The target is ferredoxin: MAGENLTGQQAISEQAQQSAKKYQILHDRPNCIGCAACAAVAPDFWTMHEDGKSDIVGCKKRDDEWEELDIEEKDFQVNKEAADSCPVNVIHIVNKETGEKII

The starting binder is a nanobody, numbered sequentially along its chain: QWQLVESGGGLVQAGGSLRLSCTASGFTFSDLNSGWYRQTAGNEREWVAFINTDGGTHYADSVEGRFTISRDNAKNTVYLQMNSLKPEDTAVYYCAAISIGGGLLPPGIYWGQGTPVTVSS

Predicted complex (target, then binder):
Amino acid sequence: MAGENLTGQQAISEQAQQSAKKYQILHDRPNCIGCAACAAVAPDFWTMHEDGKSDIVGCKKRDDEWEELDIEEKDFQVNKEAADSCPVNVIHIVNKETGEKII
Amino acid sequence: QWQLVESGGGLVQAGGSLRLSCTASGFTFSDLNSGWYRQTAGNEREWVAFINTDGGTHYADSVEGRFTISRDNAKNTVYLQMNSLKPEDTAVYYCAAISIGGGLLPPGIYWGQGTPVTVSS
């Protein structure tokens, strides 16, 4: 137990950090029209790619080209503004604790 | 200092047409994605149309086929040609320019003052 706890202490810290990430951003990138509004309102989280579409900074890309990023409560409002700015509504936010689809 | 000035709004009967203009000063429209939004009292602004820097155009479903966005780079002006107008198109129409930085404008959405359009039945 004691010699094995280095991994356990690391896992506890990572779990606490993941628990603080209450929301998930989803980006239906294939349907992005490249207006750049999300990058304009939330430049720390959204950037424009060379193909003319936006990306979530630090995201996980799925096989279907959707992007995912778990975020903390403090980052919710700025990403809600990015999602609200999307003219084609391809940015979504889910509350991971409740399953609520916020946008 | 930058400025966006909309014009061309007014009162029109259903089925009629209007052409809105948005002229920019202090920056160049061809460097930024730009478009039109509209707003009715008590509601959030609704996207209408966009024109990308490469000239690609995009429309909300409610206006596709009736409205056409275009840009005249020599006049630094973006237009919205609105045909087959309906009473539900009644709104204040706002021009917007989208900056991600790297030019004269910090990141942000830059709005005009709005031009009112009223479509009577």
């Amino acid at each position: 137990m004691a010699g094995e706890n280095l991994t356990g202490q690391q896992a506890i810290s990572e779990q606490a950090q993941q628990s603080a990430k209450k929301y998930q951003i989803l980006h239906d990138r294939p349907n992005c029209i490249g207006c750049a509004a999300c990058a304009a309102v939330a430049p720390d989280f959204w950037t424009m790619h060379e193909d003319g579409k936006s990306d979530i900074v630090g995201c996980k890309k799925r096989d279907d080209e959707w992007e995912e990023l778990d975020i903390e409560e403090k980052d919710f409002q700025v990403n809600k503004e990015a999602a609200d700015s999307c003219p084609v509504n391809v940015i979504h936010i889910v509350n991971k604790e409740t399953g609520e689809k916020i946008i | 200092q930058w400025q966006l000035v909309e014009s061309g709004g007014g009162l029109v009967q259903a089925g009629g047409s209007l052409r809105l203009s948005c002229t920019a000063s202090g920056f160049t429209f061809s460097d930024l994605n730009s478009g039109w939004y509209r707003q009715t009292a008590g509601n959030e602004r609704e996207w209408v149309a966009f024109i990308n820097t490469d000239g690609g155009t995009h429309y909300a479903d409610s206006v596709e086929g009736r409205f056409t966005i275009s840009r005249d780079n020599a006049k630094n002006t973006v237009y919205l040609q609105m045909n087959s107008l309906k009473p539900e198109d009644t709104a204040v129409y706002y021009c917007a320019a989208i900056s991600i930085g790297g030019g004269l404008l910090p990141p942000g959405i830059y709005w005009g003052q709005g031009t009112p359009v009223t479509v009577s039945s």

Every structure and effect described here is a computed prediction, and none rests on a binding measurement.

## Round 1: N52L

Problem: What happens when N52L replaces a polar asparagine in the binder's CDR2 loop with leucine?

Solution: Predicted binding is stronger. N52 forms a hydrogen bond to the backbone of target I33, whereas L52 only brushes target I33, G34 and C35. Such light contact does not explain the gain, though a nonpolar side chain may sit more comfortably beside this largely nonpolar loop. The N52L design becomes the reference, the best design so far and the one on which the next edit is made.

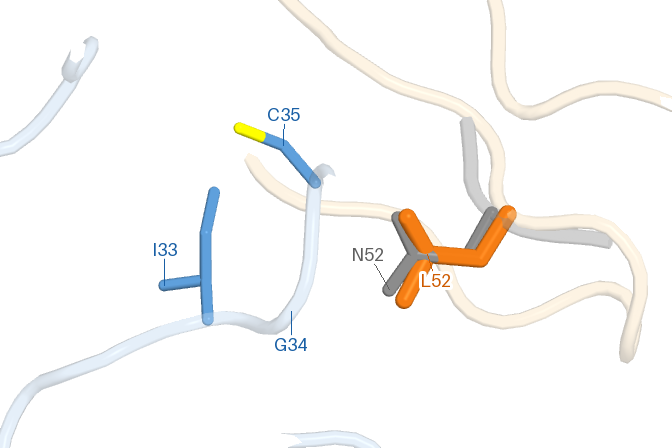
N52L beside target I33, G34 and C35, with the old side chain in gray, the new one in orange and target residues in blue. Dashes in these pictures mark polar contacts in a single prediction; the text counts only contacts that most of the models share.

## Round 2: I98L

Problem: Isoleucine and leucine differ only in where they branch. Does I98L, in the binder's CDR3, matter?

Solution: The modelled interaction gets much weaker, and I98 stays. Isoleucine rests against target A36 and A37, where a loop meets a helix, while leucine keeps only A37. Since size and hydrophobicity hardly change, the shape of the side chain appears to be what counts.

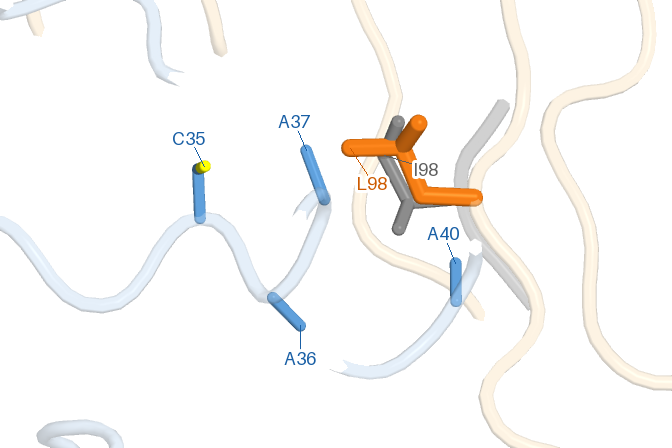
I98L with target C35, A36, A37 and A40.

## Round 3: L52D

Problem: How does the binder fare with L52D, which puts a negative charge in CDR2?

Solution: The edit is computed to be unfavorable, so the reference keeps L52. The leucine grazes target I33, G34 and C35, but aspartate finds no lasting contact. Elsewhere, binder F50 loses target P87, while binder I98 picks up target C35. A plausible reading is that a carboxylate with no partner is costly beside a nonpolar loop, which also fits leucine's advantage over asparagine.

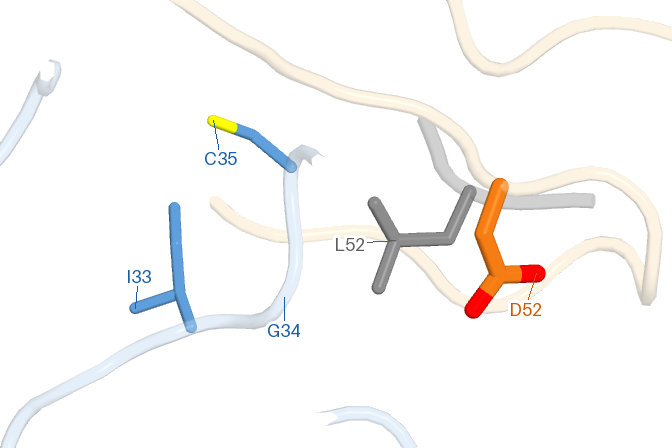
L52D next to target I33, G34 and C35.

## Round 4: I98R

Problem: I98R brings a long, positively charged side chain into the binder's CDR3. What follows?

Solution: Predicted binding is far weaker, and the edit is dropped. I98 lies against target A36 and A37, but the arginine variant cannot be placed reliably on the target, so its contacts are unknown. The two alanines offer nothing to balance a charge, and they probably leave little room for so long a residue.

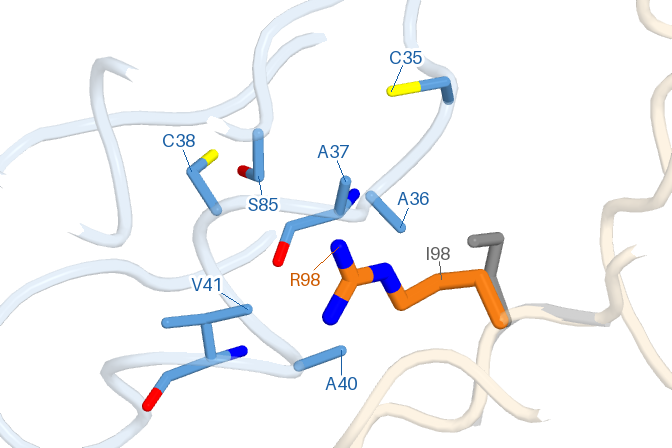
I98R laid onto the earlier design's pose, with target residues including C35, A36, A37, A40, V41 and S85.

## Round 5: P107K

Problem: What comes of P107K, which trades a rigid proline in the binder's CDR3 for a flexible lysine?

Solution: The modelled interaction gets weaker, so P107 remains. Proline sits against target A40 and P43, and lysine holds only P43. The neighboring binder residue, G108, also loses its backbone hydrogen bond with target A40, and a new bond from binder Y37 to the backbone of target S85 does not make up for the losses. The proline ring may hold the loop in the shape that the G108 bond needs.

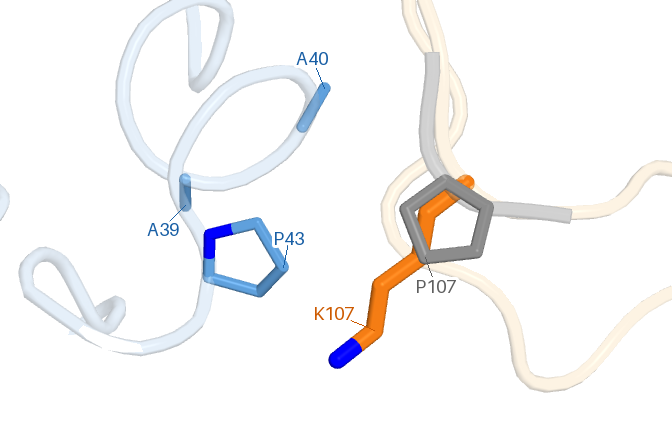
P107K near target A39, A40 and P43.

## Round 6: S99V

Problem: Does S99V, a change from small and polar to branched and nonpolar in the binder's CDR3, make a difference?

Solution: It is predicted to be tolerated, with binding about the same. Serine and valine alike only skim target A40, which may be why the chemistry matters so little. Binder I100 gains contact with target A36, to no clear benefit. The reference keeps S99.

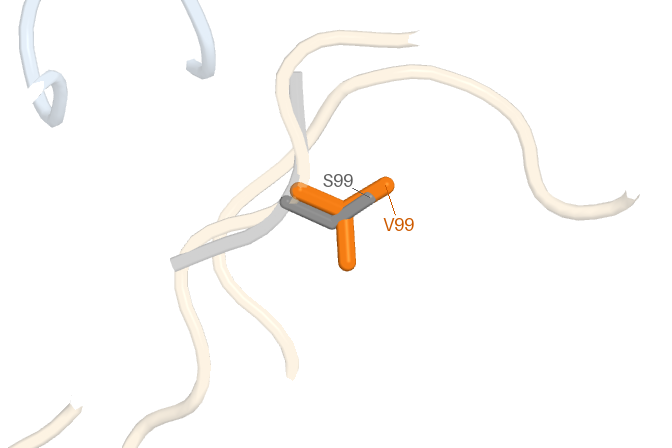
S99V, with no target residue close enough to be drawn.

## Round 7: N33Y

Problem: What does an aromatic ring do in the binder's CDR1, through N33Y?

Solution: Predicted binding is weaker, and the edit is set aside. Binder N33 hydrogen-bonds to the backbone of target G34 and C35 and also leans on C35. Tyrosine touches C35 and A36 but makes neither bond. A short amide seems to suit the exposed backbone of this loop better than extra packing does.

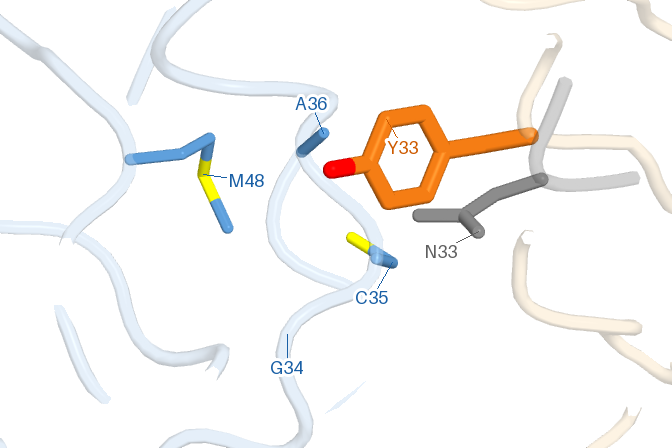
N33Y with target G34, C35, A36 and M48.

## Round 8: I100Y

Problem: I100Y enlarges a hydrophobic side chain in the binder's CDR3. Which way does the prediction move?

Solution: The change is computed to be unfavorable, leaving I100 in place. In the reference, isoleucine covers A39 and A40 on the target's helix. Tyrosine reaches target A36, A39 and M48 but gives up A40. A compact fit against the helix may be worth more than a wider reach.

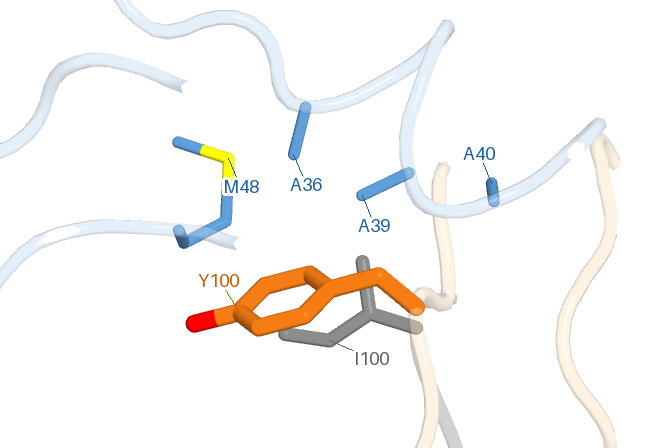
I100Y among target A36, A39, A40 and M48.

## Round 9: G108T

Problem: What if G108T gives a glycine in the binder's CDR3 a small, branched side chain?

Solution: The edit is predicted to be severely damaging and is not kept. The backbone of G108 forms a hydrogen bond with the backbone of target A40, whereas threonine loses that bond and scarcely meets A40. With no side chain, glycine probably allows a close approach or a backbone shape that threonine cannot easily match.

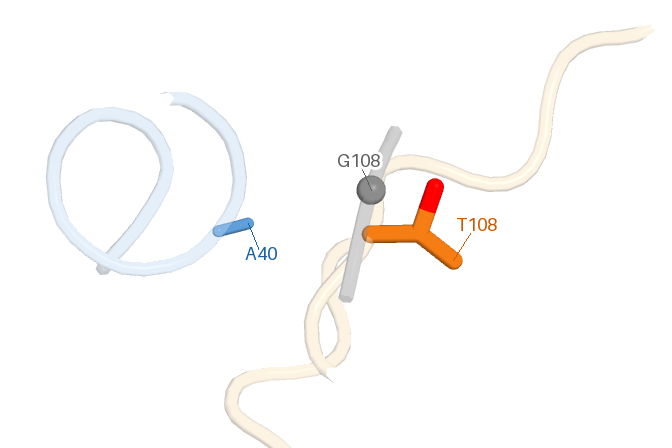
G108T beside target A40.

## Round 10: F50L

Problem: F50L swaps an aromatic ring in the binder's CDR2 for a smaller aliphatic group. What is the effect?

Solution: The edit is predicted to be advantageous, and the reference now carries both N52L and F50L. Phenylalanine contacts target C35 and P87, while leucine keeps C35 and exchanges P87 for I33. The branched side chain may nest better between I33 and C35 than a flat ring can, while keeping the patch nonpolar.

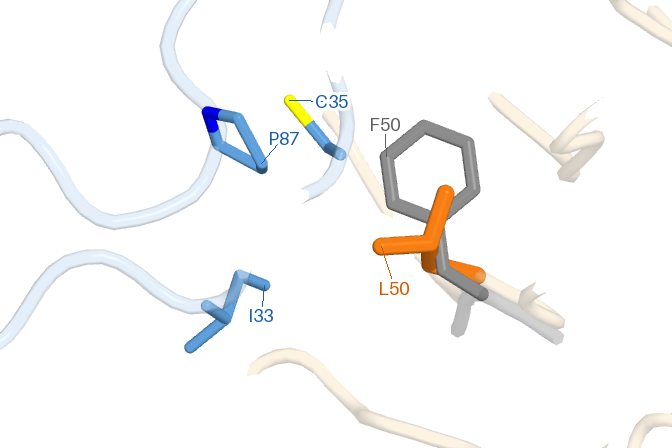
F50L with target I33, C35 and P87.

## Round 11: H58I

Problem: How does the binder respond when H58I makes another CDR2 position aliphatic?

Solution: Its predicted binding is much weaker, so H58 is retained. Histidine and isoleucine both lie against target I33, but in the variant binder L50 no longer does. Positions 50 and 58 thus share a target residue, and a change of shape at one may spoil the fit of the other.

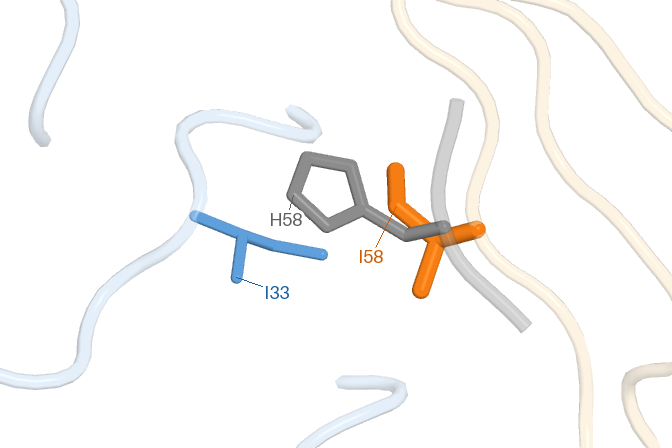
H58I next to target I33.

## Round 12: G108L

Problem: Leucine branches farther from the backbone than threonine. What does G108L do in the binder's CDR3?

Solution: The modelled interaction gets far weaker, and glycine stays. L108 preserves the backbone hydrogen bond that G108 makes with target A40, so the contacts do not explain the loss. Taken with G108T, the result suggests that a side chain here brings crowding or strain whether or not the bond survives.

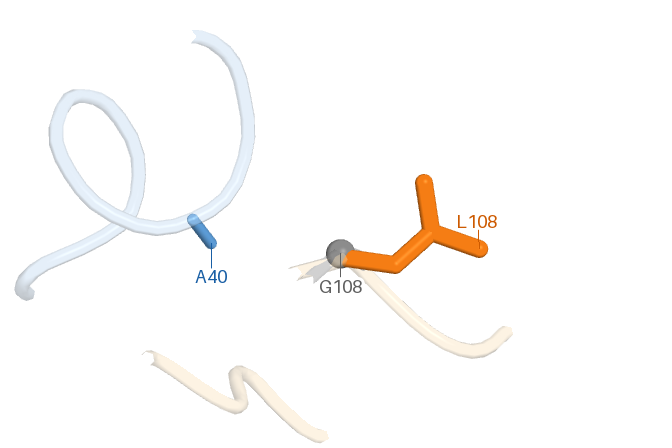
G108L alongside target A40.

## Round 13: P107L

Problem: P107L removes the proline ring in the binder's CDR3 but keeps the position nonpolar. How does it fare?

Solution: It is computed to be highly unfavorable, and the reference is unchanged. Leucine touches target A40 and P43 just as proline does, yet the backbone bond between binder G108 and target A40 disappears. Lysine costs the same bond, which supports the inference that proline helps position its neighbor.

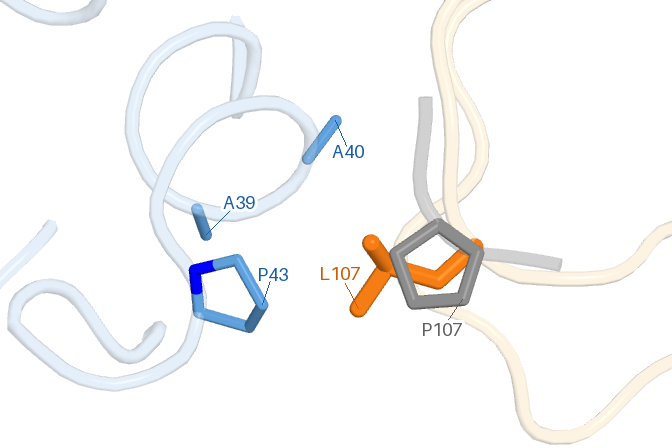
P107L with target A39, A40 and P43.

## Round 14: G108K

Problem: What about an unbranched, charged side chain in the binder's CDR3, as in G108K?

Solution: Predicted binding is weaker, though the drop is smaller than with threonine or leucine, and G108 is kept. Lysine gives up glycine's backbone bond with target A40 and makes only glancing contact there. Its flexibility may soften the penalty, but polar, nonpolar and charged replacements all fall short of glycine.

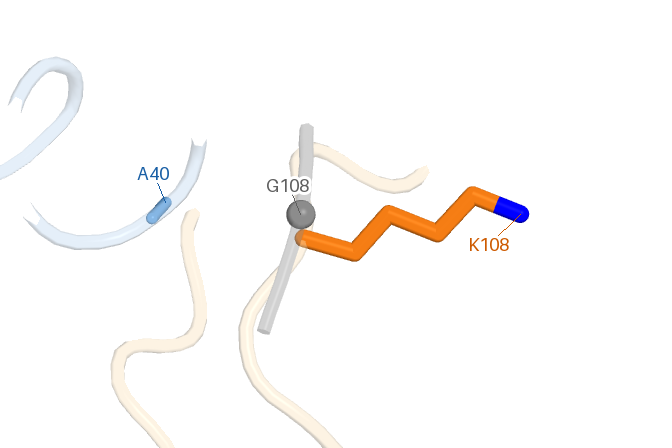
G108K near target A40.

## Round 15: N33K

Problem: Lysine, like asparagine, can donate hydrogen bonds. What results from N33K in the binder's CDR1?

Solution: The edit is predicted to be very damaging and is discarded. Where N33 bonds to the backbone of both target G34 and C35, lysine touches both but bonds only to G34. It fares worse than tyrosine, which makes neither bond, so the lost bond is unlikely to be the whole cause. Holding a charge against this loop may add to the cost.

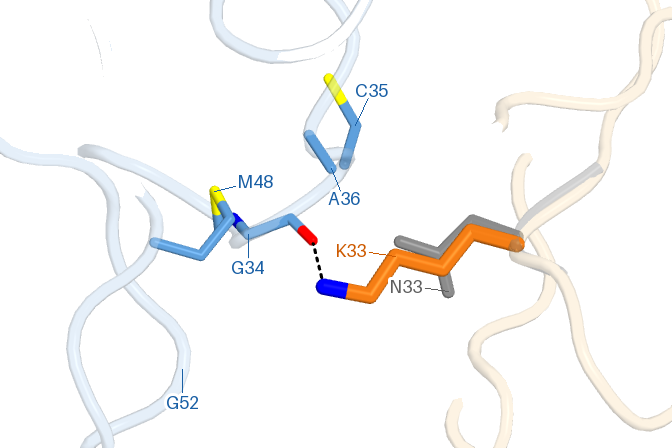
N33K among target G34, C35, A36, M48 and G52.

## Round 16: I98F

Problem: I98F places a larger but still hydrophobic side chain in the binder's CDR3. What changes?

Solution: The modelled interaction gets much weaker, so the reference keeps I98. Of isoleucine's partners, target A36 and A37, phenylalanine retains only A37, and binder P107 also loses touch with target A40. Leucine misses A36 in the same way, suggesting that isoleucine's branch close to the backbone is what fits this spot.

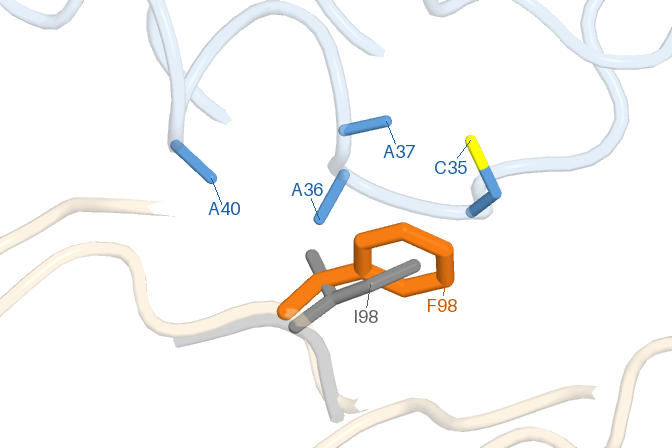
I98F beside target C35, A36, A37 and A40.

## What the target wants

The best design carries N52L and F50L. Its predicted binding is much stronger than that of the starting nanobody, and its interface is modelled with confidence.

Its sequence is: QWQLVESGGGLVQAGGSLRLSCTASGFTFSDLNSGWYRQTAGNEREWVALILTDGGTHYADSVEGRFTISRDNAKNTVYLQMNSLKPEDTAVYYCAAISIGGGLLPPGIYWGQGTPVTVSS

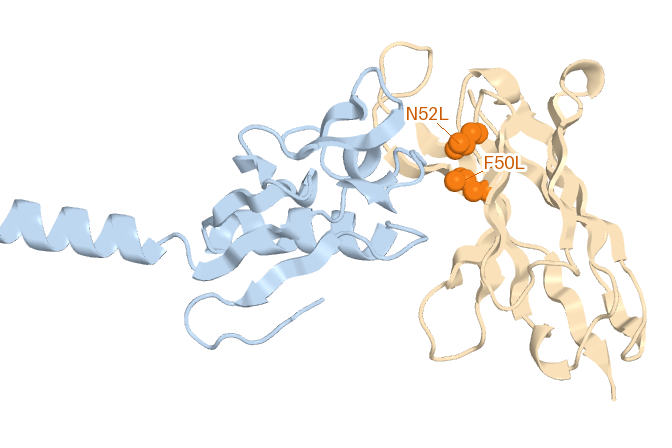
The whole final complex, with the target in pale blue, the binder in pale orange and the changed side chains, L50 and L52, as orange spheres.

Along the target's loop from I33 to C35, the predictions favor a short, neutral hydrogen-bonding residue with moderately sized nonpolar neighbors. Binder N33 bonds to the loop's backbone, L50 fits against I33 and C35, and H58 shares I33. At the fringe, position 52 does better with leucine than with asparagine or aspartate.

From target A36 to P43, the predictions favor closely fitting shapes in CDR3. Binder I98 covers A36 and A37, I100 meets A39, A40 and nearby M48, and P107 rests on A40 and P43 while G108 bonds to the backbone of A40. Position 99 accepts serine or valine. Binder W47 and I109 also contact target P87 and V41 respectively, but their preferences are untested.

The predictions argue against lysine at binder positions 33 and 107, arginine at 98, aromatic rings at 33, 98 and 100, and giving position 108 a side chain. Although the site is largely nonpolar, hydrophobicity alone is not enough: I98L, H58I and P107L are all computed to weaken binding sharply. The favored side chains are those that match the local shape and leave the hydrogen bonds to the target's backbone intact.